# Fitting a nanobody to the helices and tail of a bacterial protein

The starting design is a 124-residue nanobody that sits against the helices and C-terminal tail of its target, an addiction module component from Rhizobiaceae. All structures and binding outcomes here are computed, not measured.

Target sequence: MNTEEILREDISDFASRLEVMTIDEIFDAMSLLEQHSEDDVSDRDETLSRIALVEEEIERRFPGQKLAPYRDWKQDQPLLS

Starting nanobody: QVQLVESGGGLVQAGDSLRVSCAGSGFTFSSATLGWFRQAPGKEREFVASINGKGKTWYADSVRGRFTISRDNAESMMYLQMNSLKPEDTAVYYCAAEVFDPSGDTVLFSSKYWGQGTQVTVSS

Predicted complex (target, then binder):
Amino acid sequence: MNTEEILREDISDFASRLEVMTIDEIFDAMSLLEQHSEDDVSDRDETLSRIALVEEEIERRFPGQKLAPYRDWKQDQPLLS
Amino acid sequence: QVQLVESGGGLVQAGDSLRVSCAGSGFTFSSATLGWFRQAPGKEREFVASINGKGKTWYADSVRGRFTISRDNAESMMYLQMNSLKPEDTAVYYCAAEVFDPSGDTVLFSSKYWGQGTQVTVSS
Repeated sequence: MNTEEILREDISDFASRLEVMTIDEIFDAMSLLEQHSEDDVSDRDETLSRIALVEEEIERRFPGQKLAPYRDWKQDQPLLS
Repeated sequence: QVQLVESGGGLVQAGDSLRVSCAGSGFTFSSATLGWFRQAPGKEREFVASINGKGKTWYADSVRGRFTISRDNAESMMYLQMNSLKPEDTAVYYCAAEVFDPSGDTVLFSSKYWGQGTQVTVSS
């Protein structure tokens, strides 16, 4: 999965796909979207909308922990380009 | 101000060993996830090795068993020991760091920084 695929996908389809993604896939998507939001302002609204959906799914899977599960996961990953 | 400075590159013969180093400053070195990437002329930059704040390591398949990444947090240094070098290892080697924001006040959680690279050339 890459950022271009996520941004090209209809947002309602992306929201449905999040429900069946693994935790690792959800965290990968968040990391890609965050990097893109820093790099490219031309589609910022589309990027931020998808970040919000990923945040909601993380909260659904880890109620009351905010983004701590994602932060912990990210610190346990290799540095990726 | 984050800085990453590579050193130790050079010209060696196939089968030789070489150690490249990276000095980090301007961030909390011990908590950062660090890595080495390389780029050969006309090719995309590729992952070589990474080491996280807990000391866990990852390697590209092409270097596994030959290269060893390490870190010295007291000296703010990262190393790549490259053994059994091949002509295919010829590249500019880049030090990289992912620095985490402990405050949580900014973009979610990290920023990536890159050194300017050090040339490694392996002759046949």

Numbering runs sequentially along each chain, not by an antibody scheme. The nanobody's T33, F37, A96 and E98 surround L79 in the target's tail, while its S50 and K112 hydrogen-bond to the tail's backbone. In CDR2, the second binding loop, W58 lies along target D76 to P78. From CDR3, F100 and F109 cover the target's surface between L67 and Q75.

Each mutant is made from the best design so far, called the parent, and compared with it.

## Around the target's Q75 and L79

The first mutant changes G to S at position 53, a CDR2 site with no steady target contact. Computed binding is about the same, so the parent stays. The serine only grazes target Q75.

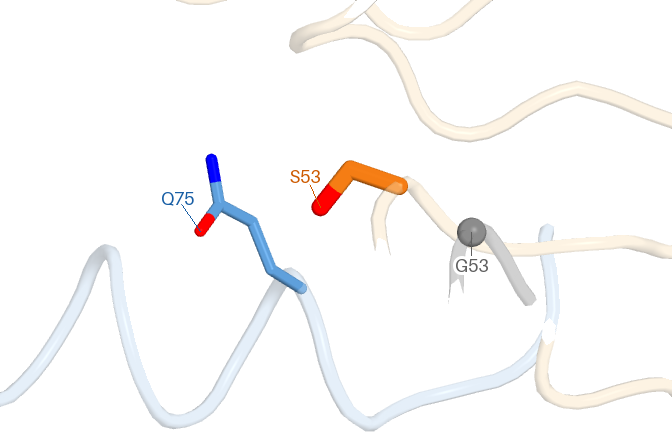
G to S at position 53 beside target Q75, with the old residue in gray, the new in orange and the target in blue. The close-ups each come from a single predicted structure, whose polar contacts are dashed; only those that persist from model to model count as bonds in the text.

Next come T to S at position 33, E to R at 98, L to A at 108 and K to V at 112. In the parent, T33 meets target L79, E98 forms a salt bridge with target K74, L108 brushes target E34, and K112 bonds to the backbone of target L80. The ranking hardly moves. Binder V112 and W114 now rest on L80, but R98 puts a positive charge near K74, so gains and losses may cancel.

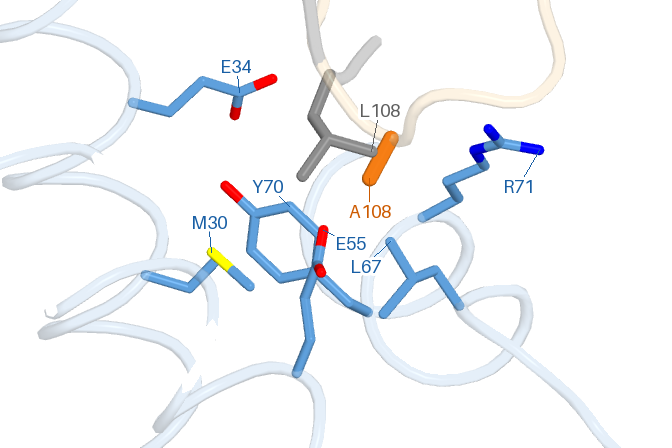
L to A at position 108, with target E34, L67 and Y70 among its neighbors.

Another mutant combines L to W at position 34, S to D at 50, F to Q at 109 and K to H at 112. The old F109 lies against target L67, Y70 and R71, and the others touch the tail, L34 only faintly. Computed binding goes down. The model cannot place this nanobody reliably, leaving no contacts to single out a cause.

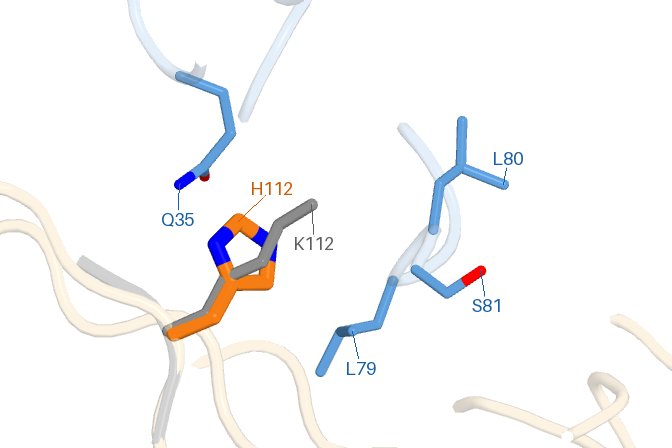
K to H at position 112, overlaid on the parent's pose near target Q35, L80 and S81.

T to I at position 33 replaces a CDR1 threonine that leans on target L79. The mutant ranks level with the parent. The larger isoleucine also reaches target Q75 and P78, but the extra contact brings no clear benefit.

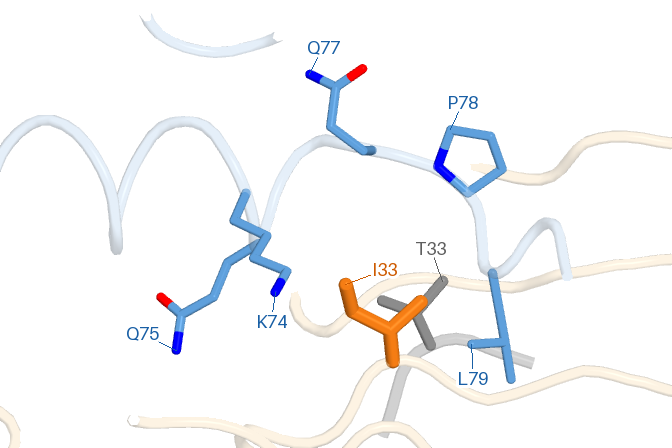
T to I at position 33, facing target Q75, P78 and L79.

Nearby, G to L at position 35 adds a side chain where glycine just skims target L79. By the model, this mutant is less likely to bind. No dependable pose emerges, perhaps because leucine takes space that the tail needs.

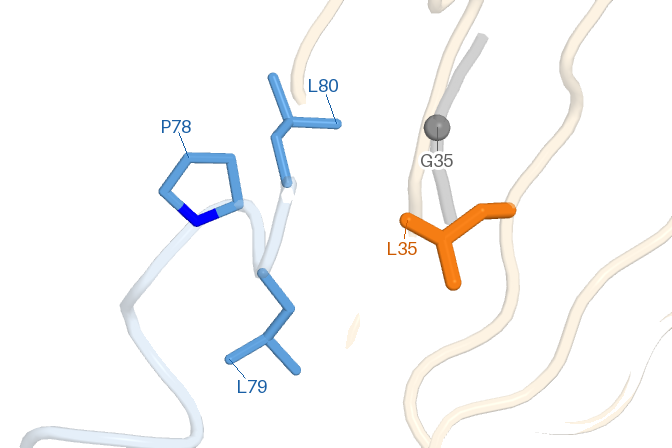
G to L at position 35, next to target P78, L79 and L80.

## CDR3 along the helices

Four CDR3 mutations arrive together: G to V at position 104, V to L at 107, L to M at 108 and F to L at 109. Apart from F109 on its patch around target Y70, the old residues only brush target R71 or E34. Computed binding is essentially unchanged. V104 now reaches target K66, A68 and R71, and L107 meets target M30, E34 and I51. The contacts do not explain why this broader footprint earns nothing.

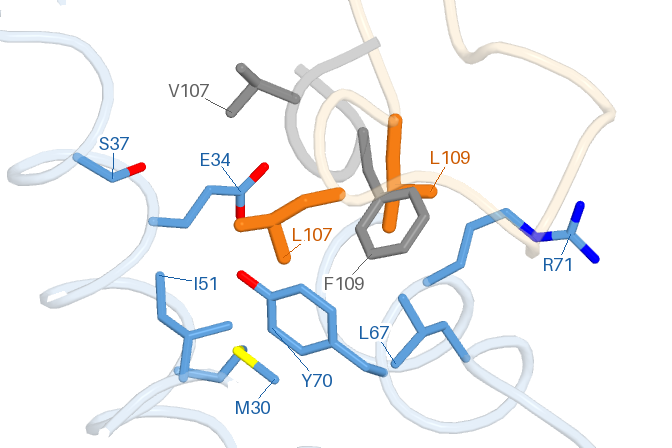
F to L at position 109 and V to L at 107, with target M30, E34, I51, Y70 and R71.

The next mutant pairs T to I at position 33 and G to S at 53 with T to Y at 106 and F to A at 109. Beforehand, T33 touches target L79, F109 covers the Y70 patch, and G53 and T106 have no steady partners. It ranks better and becomes the parent.

Y106 lies against target E55, K66 and L67. A109 still touches Y70 and makes a backbone hydrogen bond to target E34, while binder S31 and S53 bond to target Q75. Moving the aromatic bulk may let CDR3's backbone approach the helix, though no mutation can take sole credit. Those at 33 and 53 make little difference individually.

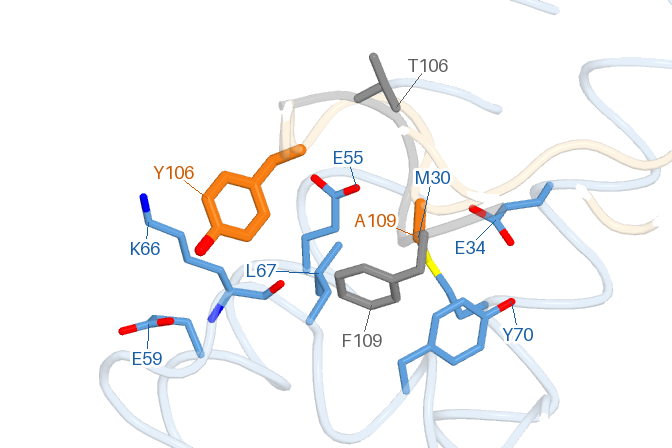
F to A at position 109 and T to Y at 106 near target E34, E55, L67 and Y70, with the old binder overlaid on the new pose.

D to S at position 101 alters a residue with no lasting target contact. Computed binding goes up, and the serine is kept. It has no steady partner either, but binder E98 no longer sits close to the similarly charged target E34. Less repulsion from an acidic target is a plausible reason.

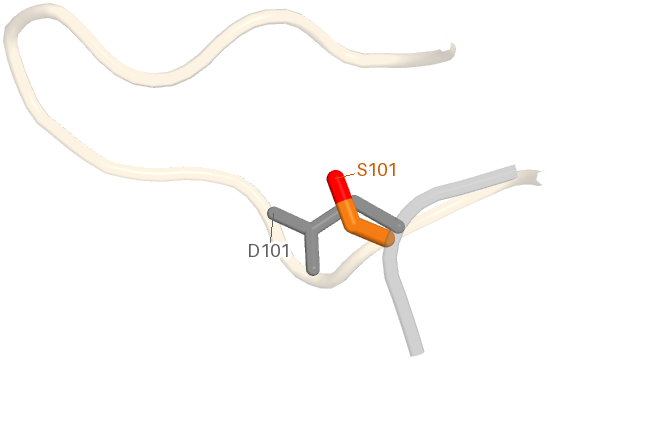
D to S at position 101, with no target residue near enough to draw.

## Between the tail and the target's E38

A to G at position 96 removes a methyl group that lightly touches target L79. The mutant is inferior by the score. Glycine still grazes L79, but contacts shift elsewhere, and binder S53 loses its backbone bond to target Q75. Alanine may help steady the base of CDR3.

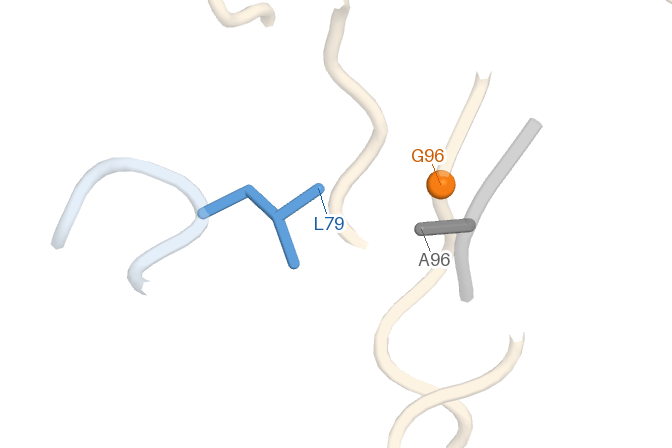
A to G at position 96, beside target L79.

Then come S to E at position 50, F to L at 100, G to S at 104 and S to F at 111. In the parent, S50 bonds to target L79's backbone, F100 rests on target R71, K74 and Q75, S111 bonds to target E38, and G104 is free. This mutant ranks far worse, with no reliable pose. A charged glutamate crowding the tail is one suspect among several.

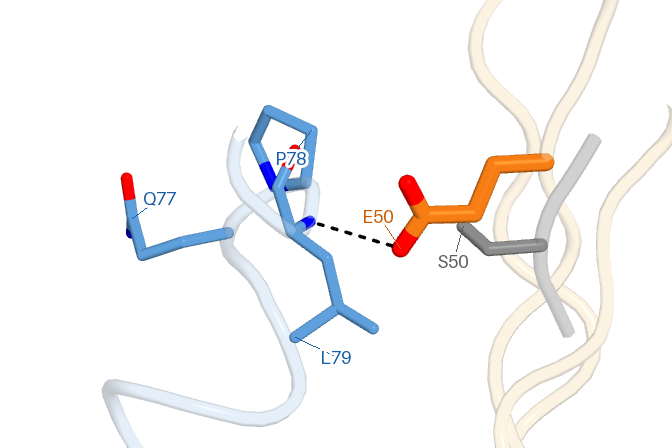
S to E at position 50, alongside target Q77, P78 and L79.

K to V at position 112 now appears alone. In this parent, the lysine hydrogen-bonds to target Q35 and the backbone of target L80 and S81. The mutant is superior by the score and is carried forward. Valine retains a backbone bond to target E38 and, along with binder W114, settles against L80. Nonpolar packing may be worth more here than a flexible lysine's hydrogen bonds, a benefit perhaps masked in the earlier combination.

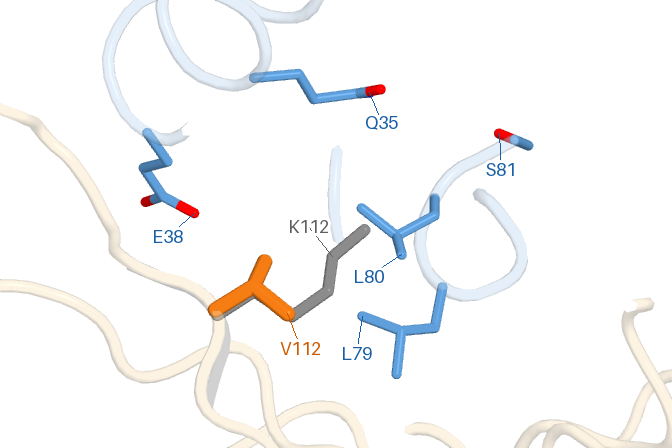
K to V at position 112, among target Q35, E38 and L80.

The following mutant carries K to D at position 54, E to T at 98, P to D at 102 and S to R at 111. Binder E98 has its salt bridge to target K74, S111 by now only skims target E38, and the other two lack steady contacts. The model finds it more likely to bind, so all four mutations enter the parent.

R111 lies against E38, a suitable neighbor for a positive side chain, and T98 lightly touches target K74, L79 and L80. Neither aspartate finds a partner. The salt bridge appears dispensable in this setting, although the individual contributions cannot be separated.

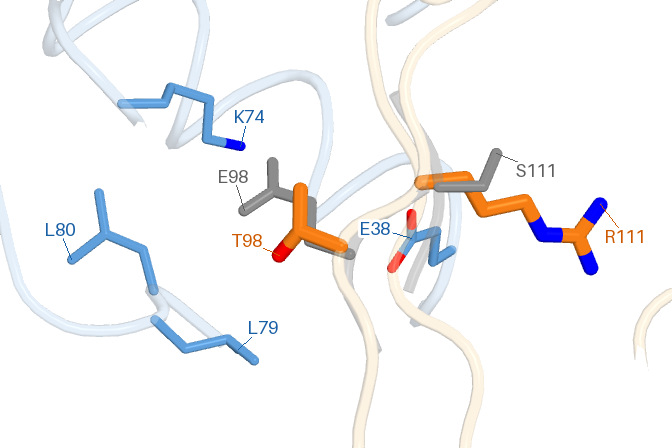
E to T at position 98 and S to R at 111, with target E38, K74, L79 and L80.

## Around the target's K74 and E34

F to I at position 100 replaces the ring spanning target R71, K74 and Q75. Computed binding falls sharply. Isoleucine manages only a faint touch on Q75, and binder A109 and S110 lose their backbone bonds to target E34. The flat ring probably both covers those long side chains and holds CDR3 in position.

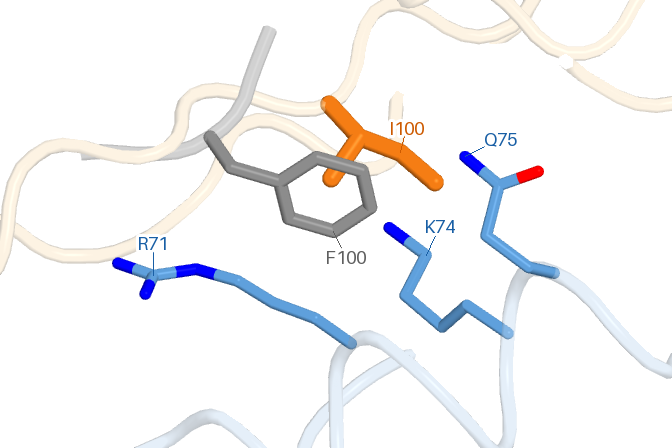
F to I at position 100, opposite target R71, K74 and Q75.

Another combination is S to I at position 50, K to N at 56, L to V at 108 and V to S at 112. The parent's S50 and V112 contact target L79, its K56 forms a salt bridge with target D76, and its L108 rests on target E34. By the score, the mutant is far inferior. With no trustworthy pose, the loss cannot be traced to any one site.

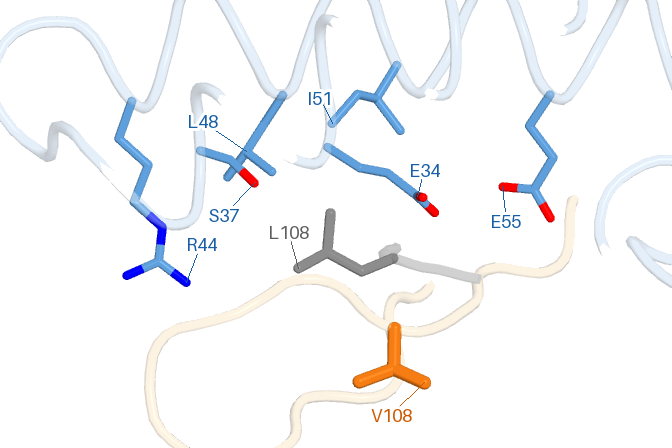
L to V at position 108, near target E34, S37 and I51.

T to G at position 98 removes a side chain in only light contact with target K74, L79 and L80. The mutant ranks much worse. Contacts along the tail rearrange, and binder S110 loses its hydrogen bond to K74. Since glutamate, arginine and threonine all appear in designs that hold their rank, glycine may leave the loop too flexible or unsupported.

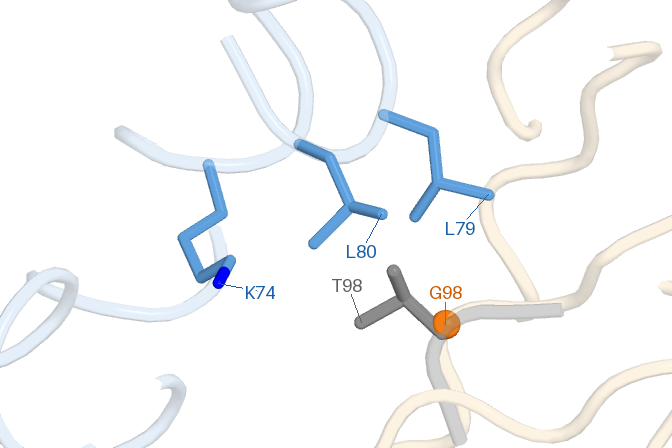
T to G at position 98, by target K74, L79 and L80.

S to V at position 50 comes with F to Y at 100, A to V at 109 and V to H at 112. Before the change, S50 and V112 touch target L79, F100 covers the stretch around target K74, and A109 meets target E34 and Y70. The model rates binding far less likely and finds no convincing pose. Every mutant that replaces S50 shares this loss of pose, though each carries other mutations too.

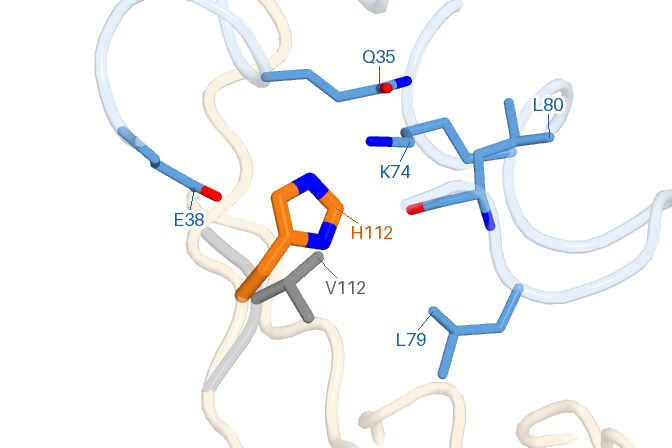
V to H at position 112, overlaid on the parent's pose near target E38, L79 and L80.

S to R at position 110 swaps out a serine that hydrogen-bonds to target E34 and K74. Computed binding drops steeply. Arginine makes a backbone bond to target E38 instead, and binder A109 and V112 lose their packing against target Y70 and L79, respectively. A small hydroxyl can link opposite charges, whereas a long, positive side chain probably displaces the loop.

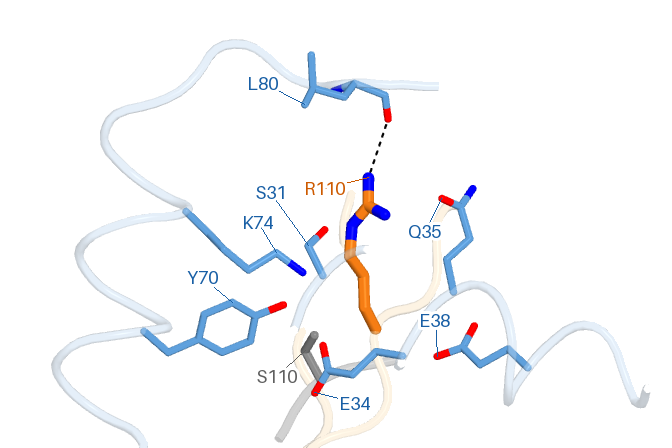
S to R at position 110, amid target E34, E38, Y70 and K74.

## The whole interface

The best design is the parent formed by the mutations at 54, 98, 102 and 111, and its computed binding is far above that of the start. Altogether it carries the new residues I33, S53, D54, T98, S101, D102, Y106, A109, R111 and V112.

Final nanobody: QVQLVESGGGLVQAGDSLRVSCAGSGFTFSSAILGWFRQAPGKEREFVASINSDGKTWYADSVRGRFTISRDNAESMMYLQMNSLKPEDTAVYYCAATVFSDSGDYVLASRVYWGQGTQVTVSS

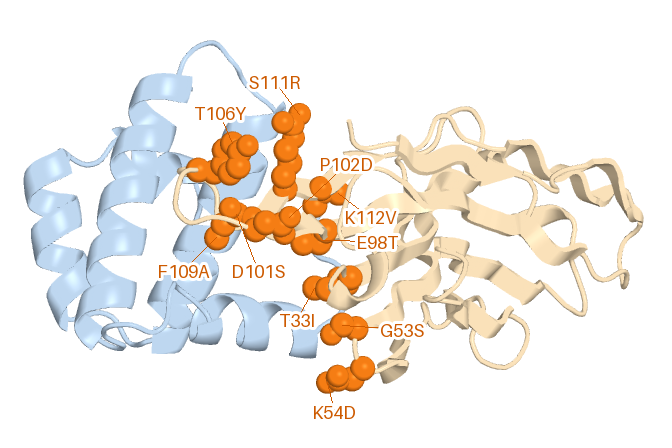
The final complex, with the target in pale blue, the nanobody in pale orange and side chains that differ from the start as orange spheres.

The predictions favor a mostly nonpolar cradle for the target's tail, built from binder I33, F37, F47, W58, V112 and W114, with a small serine at 50 bonding to the tail's backbone. Beside it, binder S31, N52 and S53 hydrogen-bond to target Q75, and K56 pairs with target D76.

Against the helices, the model prefers phenylalanine at binder position 100 and serine at 110. Alanine at 109 and valine at 112 suit a CDR3 whose backbone bonds to target E34 and E38, and neutral serine is favored over aspartate at 101.

The predictions argue against bulk at binder positions 35 and 110, glycine at 96 or 98 and, less certainly, anything larger than serine at 50. Extra contact alone does not reliably raise computed binding. The favored designs leave room for the target's L79 and keep CDR3's backbone against the helix.